Side-chain replacements in a minibinder against a carrier domain-containing protein

The target is a carrier domain-containing protein from Streptomycetaceae, or possibly one domain of it.

Target sequence: MSVAFNLLMQILMETFGLPKRNLHPDATFAELEMDSLSLTELSVLIEEHTGLQMSPFRVKITLTEAADLVDDAADEYLDRMAAAEQEQQRVATARARA

Starting minibinder sequence: PPPVVGEAYFARLRRIYAKLPGMDFSIALAAIATSARGEELSEEVIARLRVKLREIRRRLRELEERARAQ

Folding the sequences together gives this model.
Amino acid sequence: MSVAFNLLMQILMETFGLPKRNLHPDATFAELEMDSLSLTELSVLIEEHTGLQMSPFRVKITLTEAADLVDDAADEYLDRMAAAEQEQQRVATARARA
Amino acid sequence: PPPVVGEAYFARLRRIYAKLPGMDFSIALAAIATSARGEELSEEVIARLRVKLREIRRRLRELEERARAQ
């Protein structure tokens, strides 16, 4: 299981009190009886642990799909950081030549 | 009936409110009322709730850090 999946399990057990036996890869948030309110809080908790801003999950996706979305967000964040570093280097070079 | 997970979360939030006097909890209370009616939160309410939840989490971390620094 991925690091993102383990993080989701930790939050769902510790904050939402869900039993571990319910937290399997193909369980949906709807099956866990979560709604838009619960999923909104989950999105903030994920951001707190990871620094990643995420839209709340839809109730019909599985825990595996949610973990994949977290991994996708992490990949996109790293891409933005690399691009920002390249842009900062270009700006610094341009200013030095002025 | 309202989702049990949501109710447990907002009962915990009310306890947290006592630790954060002066904080405006109106959007969180409106979200609880909407959820209690079995209704989904609108995107606007979700966005506003996320902003408030981040502030609540930040303030709680600050209180914990000050307590440990003692």

All structures and outcomes here are computed predictions, and none has been checked by experiment.

The first step replaces Arg12→Leu in the binder's first helix, and the variant is expected to be a weaker binder than the start. Arg12 rests against target Thr15 and forms a salt bridge with target Glu41. Leucine is shorter and uncharged, which may be why the variant has no reliably predicted pose.

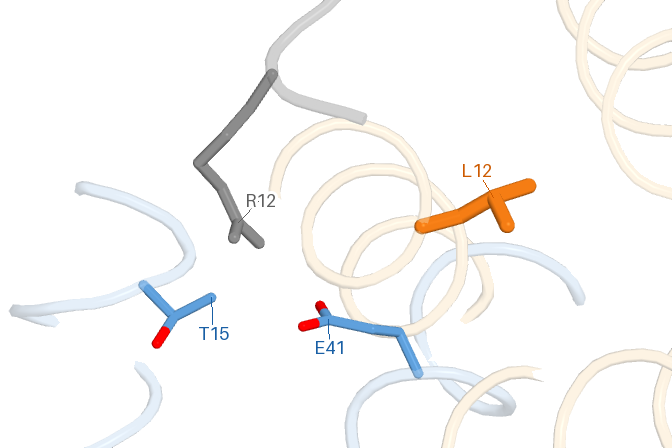
Arg12→Leu overlaid on the earlier pose, with the old side chain gray, the new one orange, and target Thr15 and Glu41 blue. Only one of the repeated predictions is pictured each time, with dashes for its possible hydrogen bonds; the text goes by what most predictions agree on, which may be fewer bonds.

Ile46→Trp, in the binder's third helix, is also expected to weaken binding. Ile46 lies against target Pro56, whereas the tryptophan variant cannot be placed with confidence. The large indole ring probably fits poorly here.

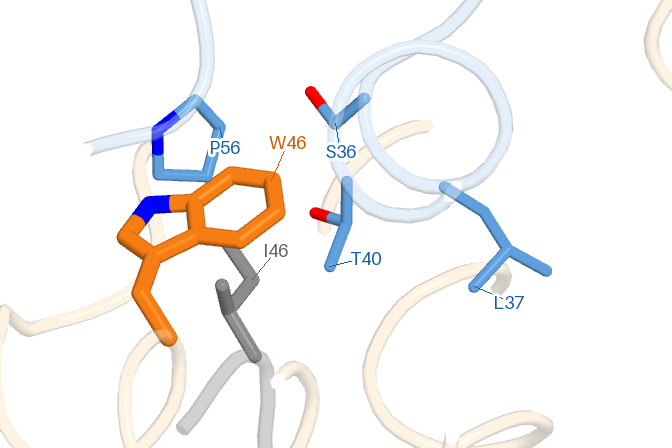
Ile46→Trp with target Ser36, Leu37, Thr40 and Pro56.

Arg50→Gln, in the same helix, gives what is expected to be a stronger binder and becomes the running best. Like arginine, glutamine hydrogen-bonds to the target's Ser43 and Met54 backbone and touches its Val44. It loses the salt bridge with target Glu47 but adds contact with target Pro56, while binder Phe10 leaves target Leu37. The shorter, neutral side chain may make the same hydrogen bonds with a better fit.

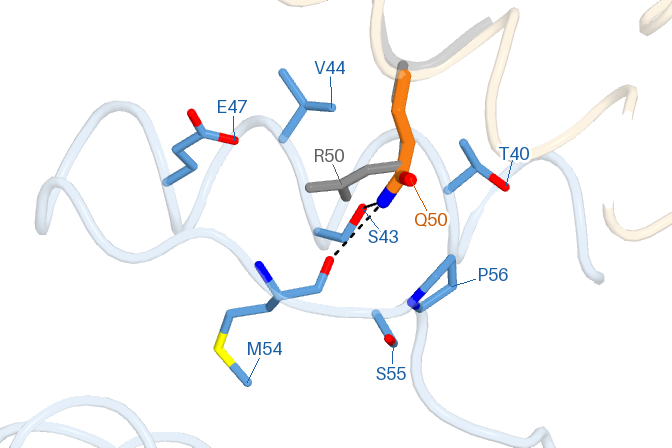
Arg50→Gln with target Ser43, Val44, Glu47, Met54 and Pro56.

With Glu40→Met, in the loop before the binder's third helix, the design is expected to be a much weaker binder than the running best. Glu40 only grazes target Ser36, yet the variant has no dependable pose. So light a contact does not explain the loss, though the loop may prefer a polar residue.

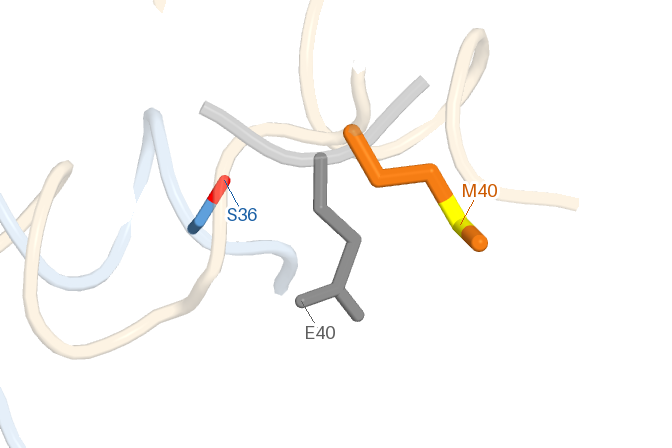
Glu40→Met overlaid on the earlier pose, beside target Ser36.

The next step, Tyr9→Arg in the binder's first helix, is expected to produce a far weaker binder. Tyr9 lies against target Leu37 and Glu41. Arginine could in principle pair with that glutamate, but no clear binding mode emerges, suggesting that the broad aromatic surface matters more than an added charge.

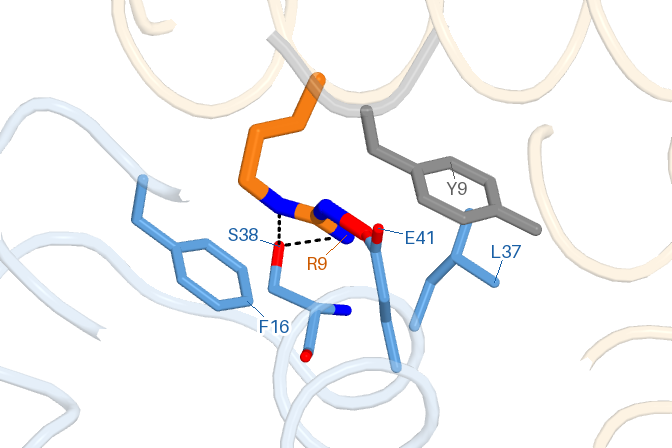
Tyr9→Arg with target Phe16, Leu37, Ser38 and Glu41.

A weaker binder is expected from Ile46→Ser. Where isoleucine sits firmly against target Pro56, serine only brushes that residue and target Thr40. Together with the tryptophan result, this points to a need for a medium-sized hydrophobic side chain.

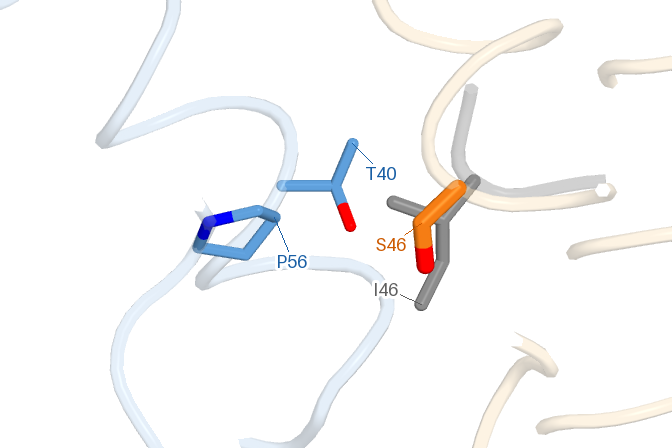
Ile46→Ser with target Thr40 and Pro56.

Leu41→Ala, in the binder's loop, is expected to make a much weaker binder. Leu41 touches target Ser36 and Leu37, and its backbone hydrogen-bonds to that serine. Alanine could still offer the backbone bond, so the variant's uncertain placement likely reflects the missing hydrophobic bulk.

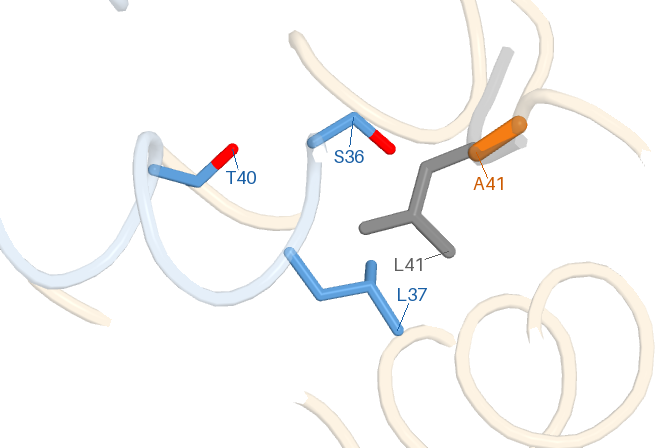
Leu41→Ala with target Ser36, Leu37 and Thr40.

After Val4→Thr, near the binder's N-terminus, the design is expected to be a stronger binder, and Thr4 joins Gln50 in the running best. Neither valine nor threonine holds a steady contact with the target at this step. Elsewhere, binder Glu40 gains a hydrogen bond to target Ser36, but the local contacts do not account for the improvement.

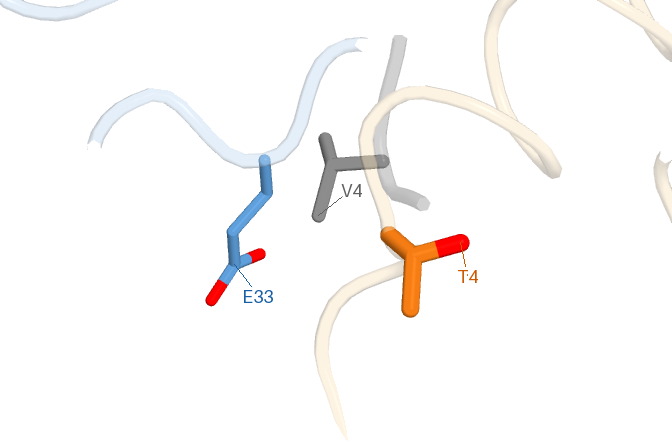
Val4→Thr with target Glu33.

Leu53→Tyr, in the binder's third helix, is expected to bind far more weakly. Both side chains contact target Thr40, Glu41 and Val44. With tyrosine, binder Val5 reaches target Glu33 and binder Ile32 reaches target Leu37, while binder Glu40 loses its hydrogen bond to target Ser36. The larger ring may shift the binder into a poorer fit despite the added contacts.

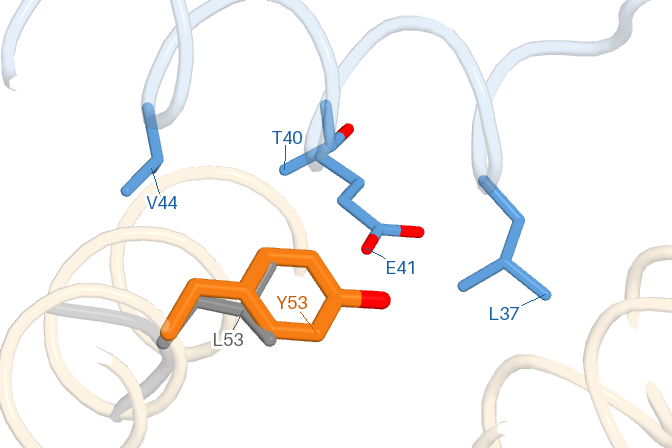
Leu53→Tyr with target Leu37, Thr40, Glu41 and Val44.

In the binder's second helix, Ser35→His is expected to give a much weaker binder. Ser35 hydrogen-bonds to target Asp35 and sits against target Leu37. The histidine variant has no trustworthy pose, perhaps because its ring needs more room than the site allows.

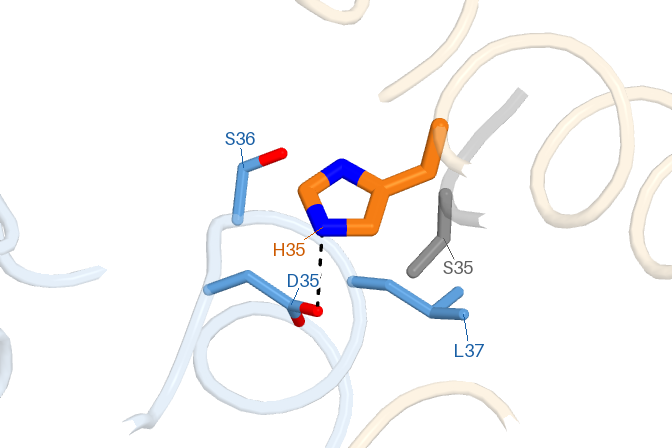
Ser35→His with target Asp35, Ser36 and Leu37.

Glu40→Gln is expected to bind about as well as the running best, which keeps Glu40. Glutamine preserves the hydrogen bond to target Ser36, also bonds to its backbone and lies more closely against it. The extra contact brings no evident gain, but the result suggests that the negative charge is dispensable.

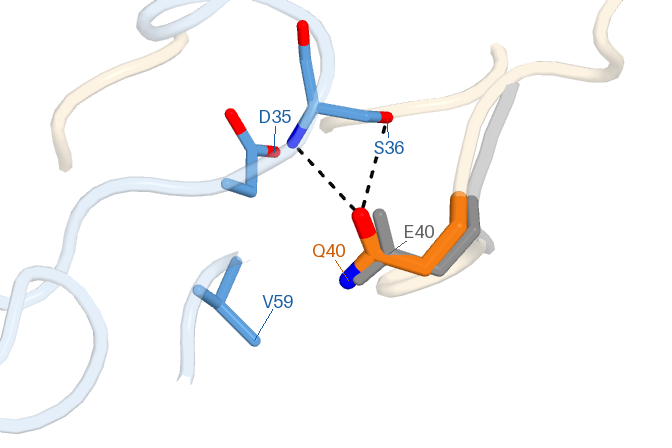
Glu40→Gln with target Asp35, Ser36 and Val59.

A far weaker binder is expected when the replacement is Arg12→Ala. In the running best, Arg12 forms a salt bridge with target Glu41, and with alanine the binder's placement becomes uncertain. As with leucine, the likely cost is the loss of a long polar side chain that can reach the target.

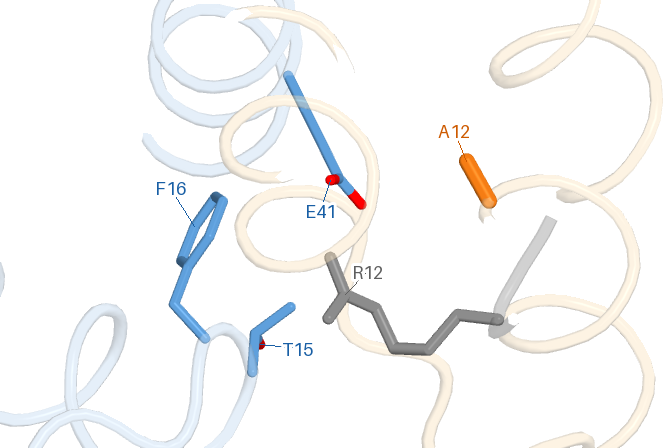
Arg12→Ala overlaid on the earlier pose, with target Thr15, Phe16 and Glu41.

Gln50→His is expected to weaken binding greatly. Gln50 hydrogen-bonds to the target's Ser43 and Met54 backbone and touches its Val44 and Pro56, whereas histidine yields no convincing complex. A rigid ring probably cannot put its polar atoms where flexible glutamine or arginine can.

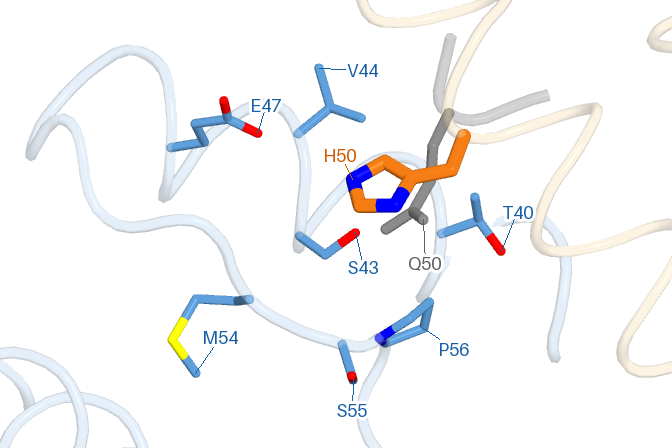
Gln50→His with target Ser43, Val44, Met54 and Pro56.

The Ser35→Ile variant is expected to be a weaker binder. Isoleucine contacts target Asp35 and Leu37 but lacks the hydroxyl that lets serine hydrogen-bond to the aspartate. It costs less than histidine does, and both results fit a preference for a small polar residue.

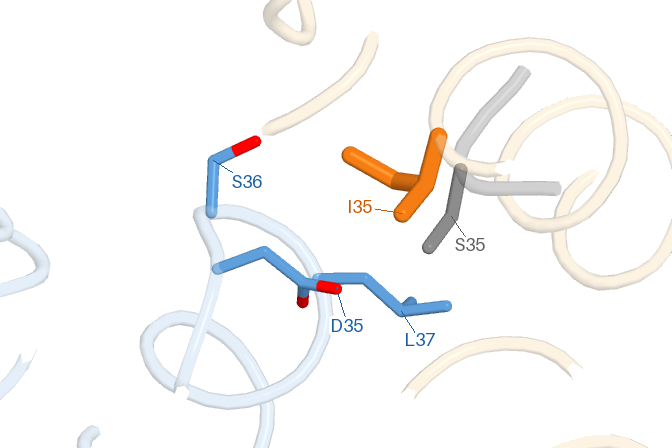
Ser35→Ile with target Asp35, Ser36 and Leu37.

Ala31→Asp, a turn earlier in the binder's second helix, is expected to make a much weaker binder. Ala31 only just reaches target Leu37, and the aspartate variant cannot be positioned reliably. A carboxylate beside that leucine would probably shed water without finding a polar partner.

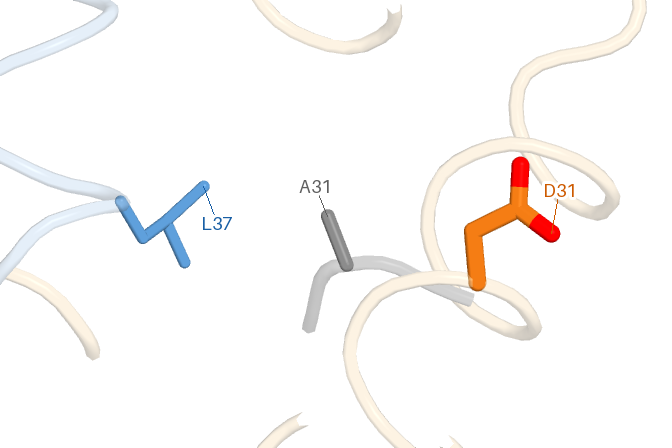
Ala31→Asp overlaid on the earlier pose, beside target Leu37.

With Phe10→Ala, in the binder's first helix, the design is expected to be a much stronger binder and becomes the running best. Phe10 has no stable target contact going into this step, and alanine lightly touches target Leu37. Binder Thr4 now meets target Glu33, and binder Val5 meets target Phe16 and Leu18. In exchange, the binder loses the salt bridge from Arg12 to target Glu41 and the hydrogen bonds from Ser35 to target Asp35 and from Glu40 to target Ser36. Removing the bulky ring may let the start of the helix settle closer to the target.

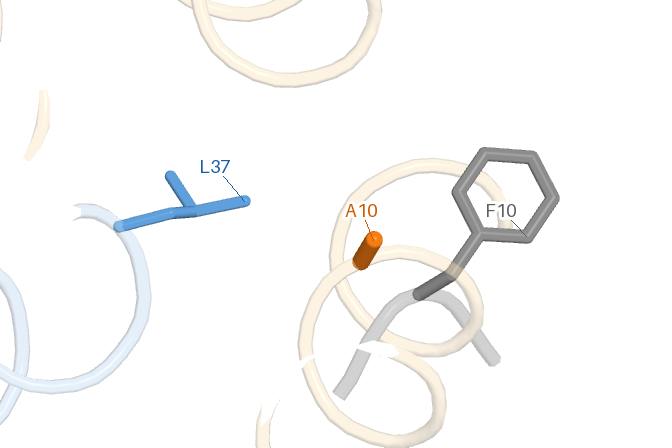
Phe10→Ala with target Leu37.

Glu40→Gly is expected to be a far weaker binder than this new running best. Glu40 only skims target Ser36 and Val59, so direct contacts hardly explain why the variant lacks a well-defined pose. Glycine may loosen the binder loop that holds Leu41.

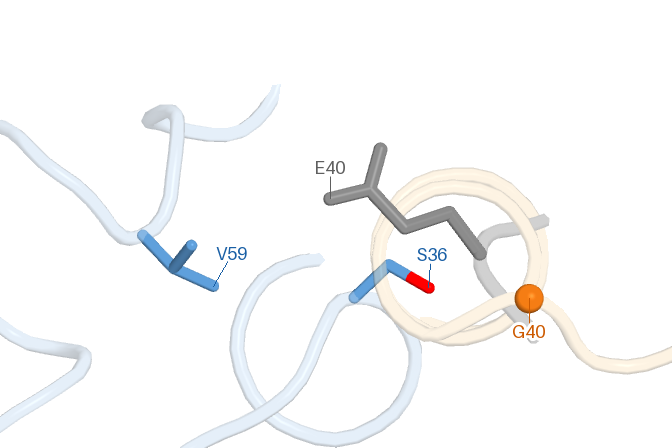
Glu40→Gly overlaid on the earlier pose, with target Ser36 and Val59.

The best design of the series carries Val4→Thr, Phe10→Ala and Arg50→Gln. It is expected to be a much stronger binder than the start, and its interface is predicted with confidence.

Final sequence: PPPTVGEAYAARLRRIYAKLPGMDFSIALAAIATSARGEELSEEVIARLQVKLREIRRRLRELEERARAQ

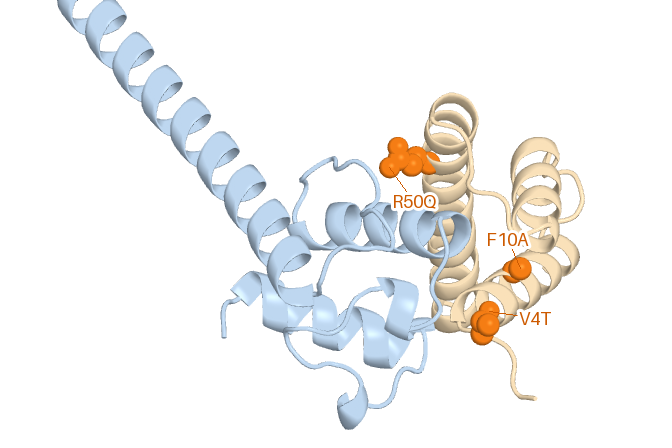
The final complex, with the target pale blue, the binder pale orange and the side chains that differ from the start as orange spheres.

Against this target, the predictions favor a hydrophobic center of well-matched side chains. Binder Val5 covers target Phe16, Leu18 and Met34, while the backbones of binder Val5 and Gly6 hydrogen-bond to that of target Glu33. The binder's aromatic Tyr9 spans target Phe16, Leu37 and Ser38 and hydrogen-bonds to target Glu41. Medium-sized aliphatic residues at binder positions 41, 46, 49 and 53 together cover target Leu37, Thr40, Val44 and Pro56.

Around that center, the predictions favor polar side chains of the right reach on the binder: Arg12 for the backbone of target Thr15, Gln50 for target Ser43 and the Met54 backbone, a small serine at 35, and glutamate or glutamine at 40. Binder Arg54, Arg57 and Arg61 pair with the target's acidic patch of Glu41, Glu47 and Glu48, although no step varies them. Threonine is preferred to valine at binder position 4, and alanine to phenylalanine at 10.

The predictions disfavor bulky or rigid rings at binder positions 35, 46, 50 and 53, and new charges beside target Leu37 at binder positions 9 and 31. They also argue against trimming the binder's Arg12, Leu41 or Ile46, or giving up its polar side chain at position 40.